Researcher: What is the target, and where does the nanobody sit on it?

Modeller: It is the substrate-binding protein of a phosphate ABC transporter from Gammaproteobacteria. The modelled site spans helices and adjoining loops, with a hydrophobic patch bordered by charged residues.

Researcher: The target sequence is: MRKILCTILFLSFSTSTLAEISVIVHKGNTNSFNKNVISNIFLGKIKTFPDGSVAIPIKQEDESINTRFSVEALKKSPSQLKAYWAKLLFTGKGIPPKAVANDIEVLELVNSNPNIIGYIDSNKVTDSVKVIATY

The starting nanobody is: EVQLVESGGGLVQPGGSLRLSCAASGRTSSIDLYGWFRQAPGKGRELVASIETSDGKTYYPDSVEGRFTISRDNAKRMVYLQMNSLRAEDTAVYYCAAFDLGLTSADKEYWGQGTQVTVSS

Predicted structure:
């Protein structure tokens, strides 16, 4: 089921060479998400899920997945994302999401903590987490 | 990897001064920004000074502007915080932090263990 209609089969014909990235949350997270909310959470512009609970974004150390998420989800080149966070750090307005080593660690954290939101290779998604967007 | 060790905290009277030092070791050449943060009991951690390594530009929030000065000695790999005209509300644990902002890899942040500053009569 694609994210837009829940019941729709995956419609992205971007079946090109790159693996799809899934944004995941705890299975108990019942919030409705759109891509703007997700981007704002990862850019530190909002600190909560729509229901008011704390949102804690995490990222990975994998450069390929990070680059694709930055470009596709955040609409920023790697250099633009670096400049974005440098400005926020410099003025004390925010700190970048903490990174974890790999998809497995992201899955473990998201599964164990309802406040965490992360992203992984869509091929690594398990039924222990909830997918709220793909890119 | 980078290690940061703070020193210079202590007890001081209102209106007094302290100089905090942060010794940086390890692979410090990649650090884009150093900062001093503080955390008072029951409060969140807040930035009180930052300095960009590329050009030495500094930033201070209004609460400490004019009283606090961040500086670096690059040759000694030291970061300093000169705190003047101290007030009771400056009482906190002060942390030195360093940030390596990756282009394609994860950002890296390094924190010291903190040094206590207590301002009381």
């Amino acid at each position: 089921m694609r994210k837009i209609l829940c019941t729709i089969l995956f419609l992205s014909f971007s079946t090109s060479t790159l693996a799809e990235i899934s944004v995941i949350v705890h299975k108990g997270n019942t919030n409705s998400f759109n891509k703007n909310v997700i981007s704002n959470i990862f850019l530190g512009k909002i600190k909560t899920f729509p229901d008011g609970s704390v949102a804690i974004p995490i990222k990975q150390e994998d450069e390929s997945i990070n680059t694709r998420f930055s470009v596709e989800a955040l609409k920023k080149s790697p250099s633009q994302l670096k400049a974005y966070w440098a400005k926020l750090l410099f003025t004390g307005k925010g700190i970048p999401p903490k990174a974890v080593a790999n998809d497995i660690e992201v899955l473990e954290l998201v599964n164990s903590n309802p406040n965490i939101i992360g992203y992984i290779d869509s091929n690594k998604v398990t039924d222990s987490v909830k997918v709220i967007a793909t890119y | 990897e980078v290690q940061l060790v703070e020193s210079g905290g202590g007890l001081v009277q209102p209106g007094g001064s302290l100089r905090l030092s942060c010794a940086a070791s390890g692979r410090t050449s990649s650090i884009d920004l150093y900062g001093w943060f503080r955390q008072a009991p029951g409060k969140g951690r807040e930035l009180v000074a930052s300095i960009e390594t590329s050009d030495g530009k500094t930033y201070y929030p209004d609460s400490v502007e004019g009283r606090f000065t961040i500086s670096r000695d690059n040759a000694k790999r030291m970061v300093y915080l000169q705190m003047n005209s101290l007030r009771a509300e400056d009482t906190a644990v002060y942390y030195c932090a360093a940030f390596d902002l990756g282009l394609t890899s994860a950002d890296k942040e390094y924190w010291g263990q903190g040094t206590q500053v207590t301002v009381s009569s």

Modeller: Numbering runs sequentially along each chain, without an antibody scheme. Every structure here, and every gain, loss or tie, is a computational estimate rather than a measurement. Each design is compared with the template, the best so far, from which it is made.

Researcher: Does predicted binding survive S50T with F99L intact?

Modeller: No, it weakens greatly. In the template, binder Ser50 in CDR2 hydrogen-bonds to the backbone of target Phe90, and binder Phe99 in CDR3 rests against target Leu89. The variant cannot be placed reliably. Both edits are chemically modest, which suggests a tight fit, but either could be responsible.

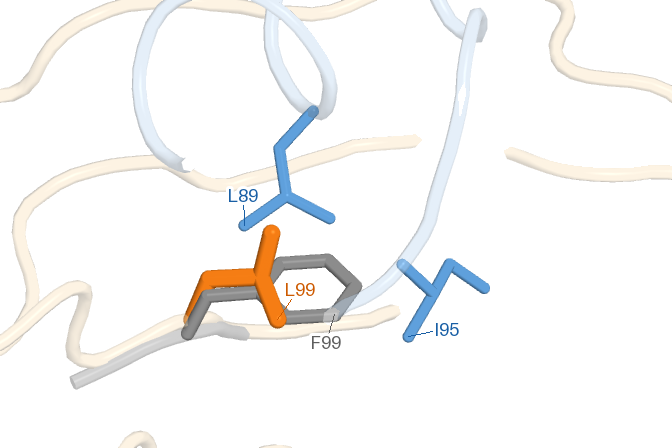
F99L laid onto the template's pose, with the old side chain gray, the new one orange, and target Leu89 and Ile95 blue. Only one of the repeated predictions is pictured each time, with dashes for its possible hydrogen bonds; some don't hold up in repeat predictions, and the text doesn't count them.

Researcher: Does the L33P and T58R variant represent a predicted improvement?

Modeller: No, a large regression. Binder Leu33 in CDR1 lies against target Leu89 and Phe90, while binder Thr58 only grazes that ring. No dependable complex emerges after the edits. Proline may distort CDR1, though the added arginine cannot be excluded.

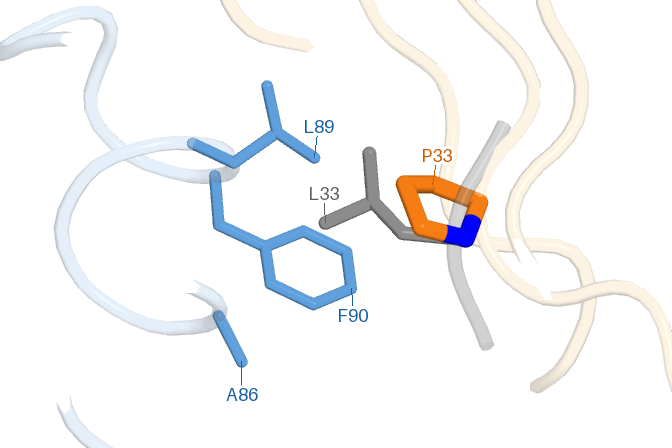
L33P beside target Ala86, Leu89 and Phe90.

Researcher: If we introduce L33I and D107N, should we expect the binder to improve?

Modeller: Yes, improvement is expected, and this becomes the template. Binder Ile33 keeps target Leu89 and Phe90 and also reaches Ala86. Binder residue 107 in CDR3 trades a salt bridge with target Lys59 for contact with Pro96, and binder Lys57 eases off target Phe90. Isoleucine's branching may suit the helix, or a neutral amide the loop; the effects are not separated.

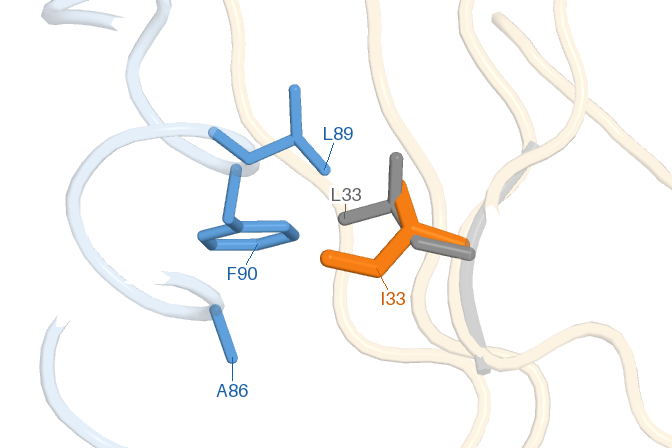
L33I with target Ala86, Leu89 and Phe90.

Researcher: Does modelled binding survive D32N and E52D?

Modeller: Yes, about unchanged, so the template stays. Binder Asp32 in CDR1 has a salt bridge with target Lys82, which asparagine merely brushes. Binder residue 52 in CDR2 still meets target Phe90, and binder Leu103 gains contact with target Pro78. The salt bridge seems dispensable in this pairing.

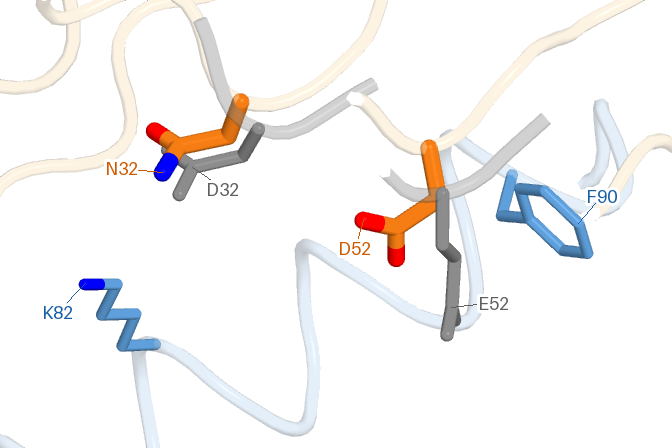
E52D and D32N with target Lys82 and Phe90.

Researcher: Is S50V with Y59H an improvement in computed binding?

Modeller: No, a severe regression. Binder Tyr59 in CDR2 covers target Phe90 and Thr91, near the hydrogen bond from binder Ser50. The variant has no trustworthy placement. Valine lacks serine's hydroxyl and histidine offers a smaller ring, so either may undermine this patch.

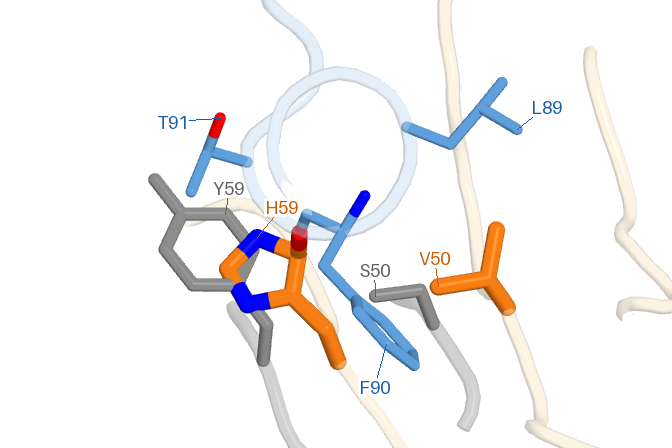
Y59H and S50V with target Leu89, Phe90 and Thr91.

Researcher: Should we expect a gain from S50E and E109W?

Modeller: No, expect a steep decline. Binder Ser50 sits against target Phe90, whereas binder Glu109 in CDR3 only skims target Ile95 and Lys98. The new arrangement is uncertain. A long, charged glutamate may not fit where serine does, and tryptophan adds bulk of its own.

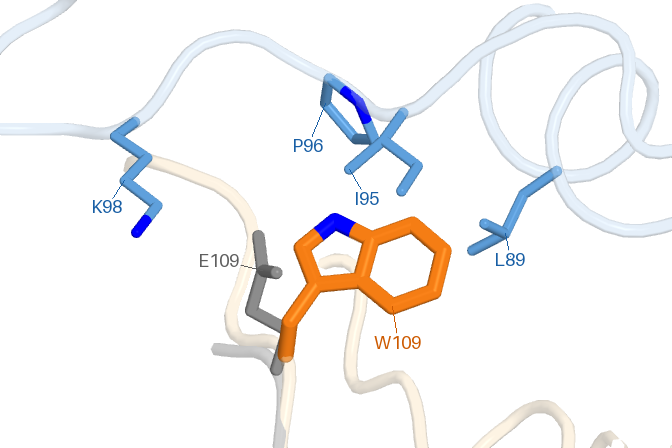
E109W laid onto the template's pose, near target Leu89, Ile95, Pro96 and Lys98.

Researcher: Does predicted binding hold up under D32W and T58K?

Modeller: No, it falls sharply. The edits replace binder Asp32, the partner of target Lys82, and binder Thr58, at the fringe of target Phe90. No convincing complex remains. Since asparagine is tolerated at 32, tryptophan's bulk or the new lysine seems a likelier cause than the lost salt bridge.

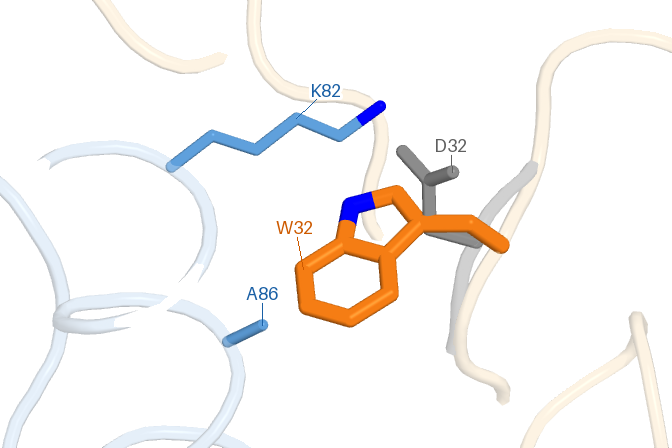
D32W laid onto the template's pose, near target Lys82 and Ala86.

Researcher: Does the D32F and K57L variant improve modelled binding?

Modeller: No, it is a major regression. Binder Asp32 again gives up its charge pairing with target Lys82, while binder Lys57 hardly meets target Phe90 in this template. The variant's position is unresolved. Aromatic bulk at 32 may be unwelcome, although neither ring is tested alone.

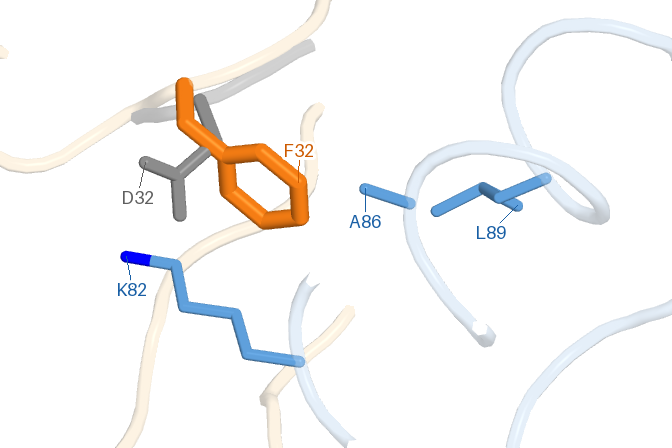
D32F laid onto the template's pose, near target Lys82, Ala86 and Leu89.

Researcher: If we introduce T104I and N107D, should the binder improve?

Modeller: No, expect a decline. Binder Thr104 in CDR3 hydrogen-bonds to target Glu63 and touches Pro78; isoleucine only leans on Glu63. Binder Asp107 regains the salt bridge with target Lys59 and keeps Pro96. Elsewhere, binder Ile33 loses target Leu89, while binder Lys57 and Leu103 gain target Phe90 and Pro78, respectively. Losing the hydroxyl may matter, and the restored bridge does not rescue the design.

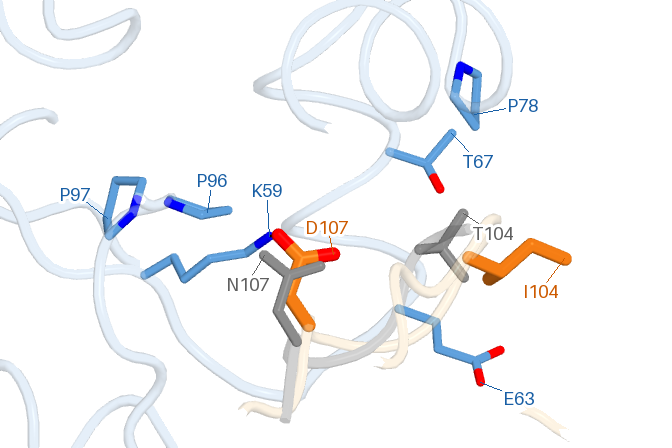
T104I and N107D with target Lys59, Glu63, Pro78 and Pro96.

Researcher: Does computed binding survive E52M and Y59I intact?

Modeller: No, it weakens drastically. Binder Glu52 and Tyr59 both contact target Phe90, and the tyrosine also meets target Thr91. With no reliable structure for the variant, the cause is open, but isoleucine may be a poor substitute for a broad, flat ring.

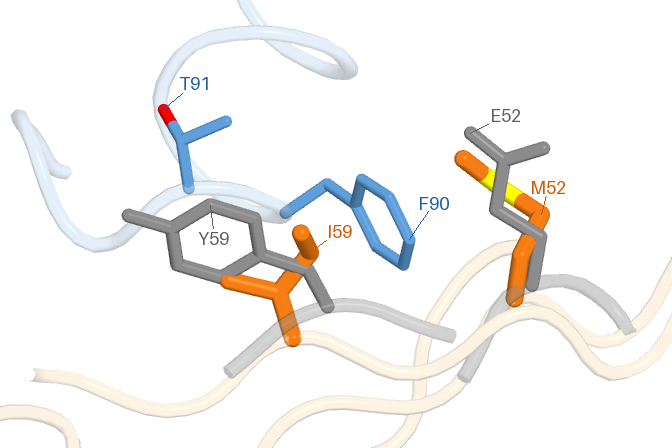
Y59I and E52M with target Phe90 and Thr91.

Researcher: Does E52L with T104S represent a predicted improvement?

Modeller: Yes, an improvement, and both edits enter the template. Binder Leu52 keeps the contact with target Phe90, and binder Lys57 returns to it. Binder Ser104 stays on target Pro78 but exchanges the hydrogen bond to Glu63 for a backbone hydrogen bond with target Asn66. Leucine plausibly suits an aromatic neighbour better than glutamate does, and the smaller serine may let CDR3 settle differently.

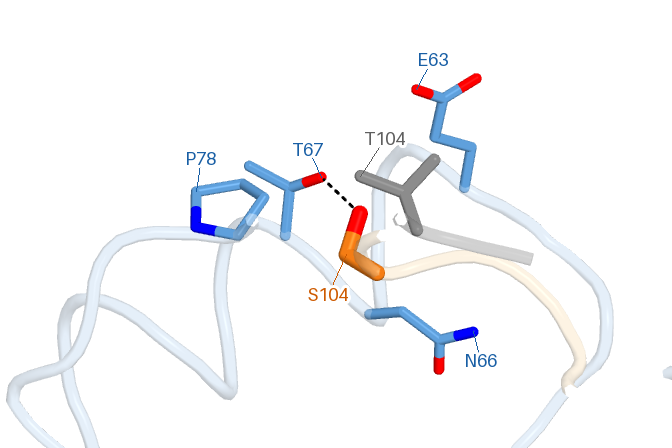
T104S with target Glu63, Asn66, Thr67 and Pro78.

Researcher: Should we expect F99E and L103M to help?

Modeller: No, expect a large decline. Binder Phe99 contacts target Leu89, and binder Leu103 lies along target Pro78, Ser79 and Lys82. The variant finds no clear docking position. A charge beside target Leu89 looks the harsher change, though methionine may contribute.

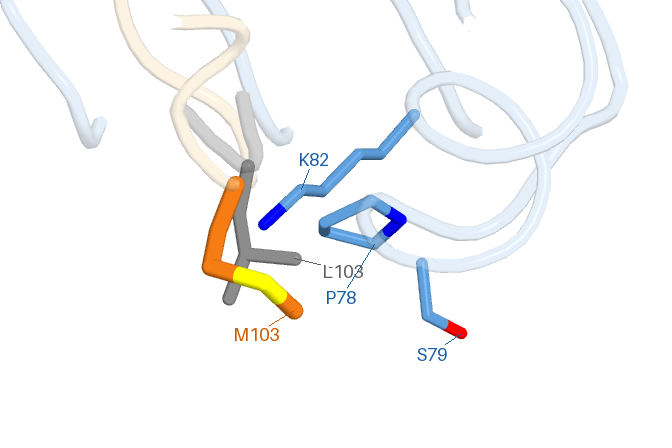
L103M with target Pro78, Ser79 and Lys82.

Researcher: Does predicted binding come through Y59G and N107D intact?

Modeller: No, it weakens greatly. Unlike tyrosine, binder Gly59 scarcely reaches target Phe90 and misses Thr91, and binder Ile33 loses target Phe90 too. Binder Asp107 adds the bridge to target Lys59 while retaining Pro96. The earlier design with N107D suffers less, which points toward the missing ring without proving it.

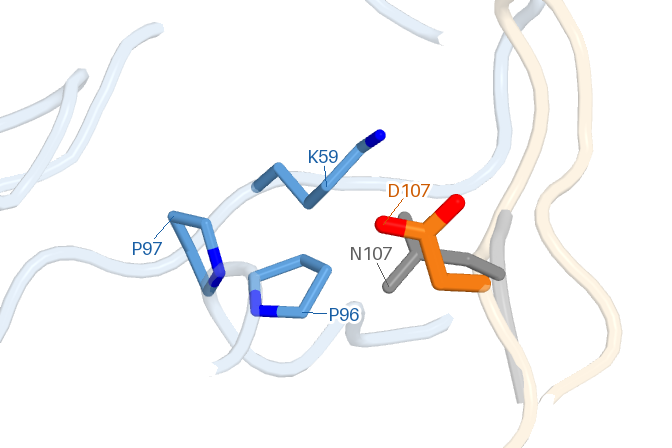
N107D with target Lys59, Pro96 and Pro97.

Researcher: Is the L52F and N107V variant better in modelled binding?

Modeller: No, a regression. Binder residues 52 and 107 still touch target Phe90 and Pro96, respectively. The losses lie elsewhere: binder Asp32 loses its bridge to target Lys82, binder Ile33 leaves target Leu89, and binder Ala106 leaves target Glu61. The new shapes may shift how the nanobody sits.

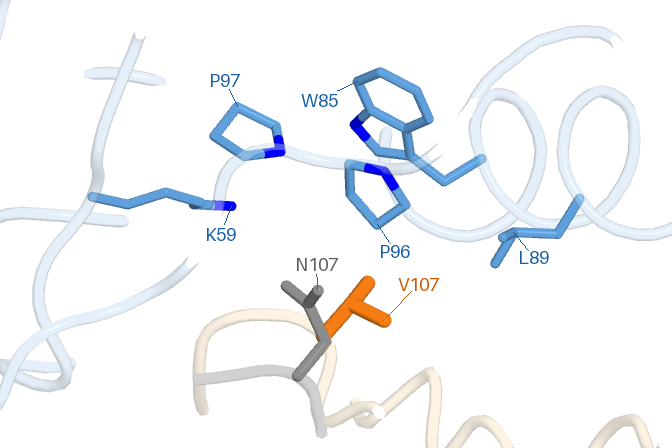
N107V with target Lys59, Trp85, Leu89, Pro96 and Pro97.

Researcher: If we introduce Y59L and K108Y, should we expect improvement?

Modeller: No, expect a heavy decline. Binder Leu59 meets target Phe90 and Thr91 as tyrosine does, and binder residue 108 in CDR3 has no lasting contact before or after. The contacts do not explain this result.

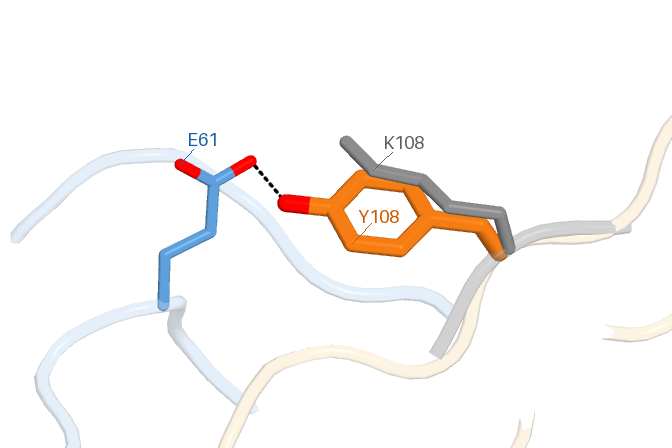
K108Y with target Glu61.

Researcher: Does computed binding survive K57L and L101A?

Modeller: No, it drops steeply. Binder Lys57 rests on target Phe90, and binder Leu101 in CDR3 spans target Lys82, Ala86 and Leu89. The variant cannot be positioned with confidence. Alanine probably leaves a gap against that helix, but K57L also appears in an earlier large loss and may share the blame.

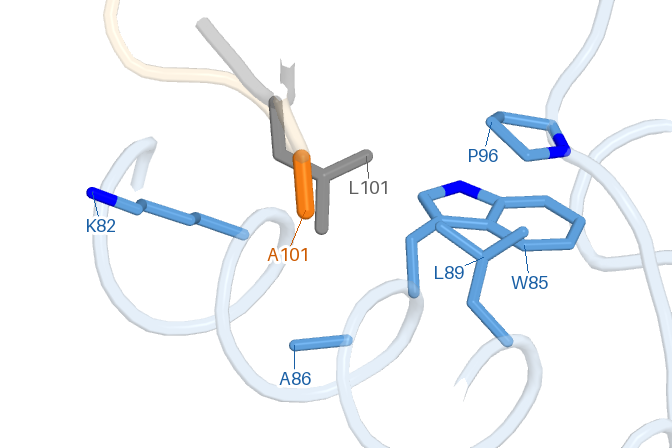
L101A with target Lys82, Trp85, Ala86, Leu89 and Pro96.

Researcher: Does the L101I and L103G variant represent a predicted improvement?

Modeller: Yes, a large one, and it becomes the template. Binder Ile101 keeps leucine's contacts and adds target Trp85, plus a backbone hydrogen bond to target Lys82 that the preceding template lacks. Binder residue 103 gives up target Pro78, Ser79 and Lys82, but binder Gly102 and Gly103 now form backbone hydrogen bonds with target Lys59. Binder Ser105 gains target Glu63, and binder Asn107 hydrogen-bonds to the backbone of target Pro97. Glycine may let the loop bend anew while isoleucine anchors it, though neither edit is isolated.

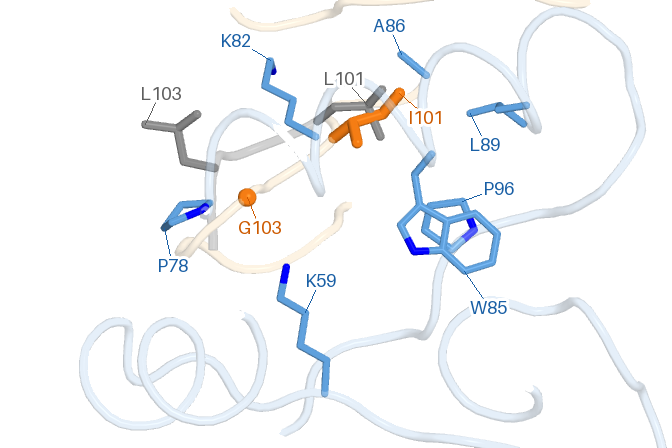
L101I and L103G with target Lys59, Pro78, Lys82, Trp85, Ala86 and Leu89.

Researcher: Which design is best overall?

Modeller: That one, predicted to bind far better than the start. It carries L33I, E52L, L101I, L103G, T104S and D107N, and reads: EVQLVESGGGLVQPGGSLRLSCAASGRTSSIDIYGWFRQAPGKGRELVASILTSDGKTYYPDSVEGRFTISRDNAKRMVYLQMNSLRAEDTAVYYCAAFDIGGSSANKEYWGQGTQVTVSS

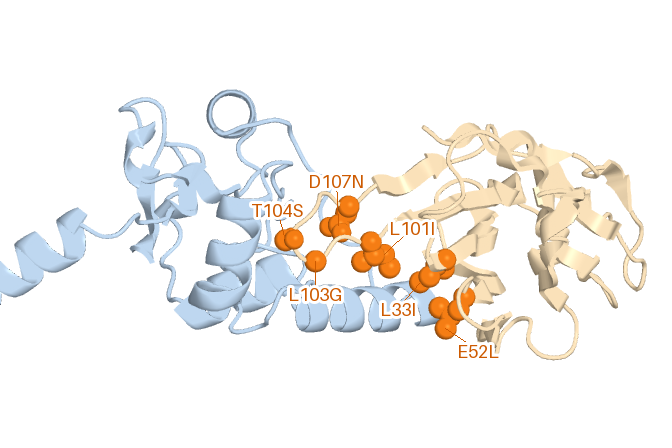
The whole final complex, with the target pale blue, the binder pale orange and the side chains that differ from the start as orange spheres.

Researcher: What does this target want from a binder?

Modeller: The predictions favor close hydrophobic cover of the target helix around Trp85, Ala86, Leu89 and Phe90. On the binder, that means isoleucine at 33 and 101, leucine at 52, the rings of Tyr59 and Phe99, and small Ser50 bonding to the target backbone. Framework Leu47 and Trp111 extend the cover to target Thr91, Gly92 and Ile95.

Toward target Lys59, Glu63 and Asn66, they favor glycines and serines at binder 102 to 105, which leave the backbone free to hydrogen-bond. Neutral binder Asn107 suits target Pro96 and Pro97, and binder Asp32 pairs with target Lys82, though asparagine appears acceptable at 32.

Because the edits come in pairs, the cautions are inferences. The predictions argue against replacing binder Ser50, Tyr59 or Phe99, and against aromatics at 32, proline at 33, leucine at 57, positive charge at 58 or alanine at 101. Overall, they favor a snug shape and backbone hydrogen bonds over an extra salt bridge.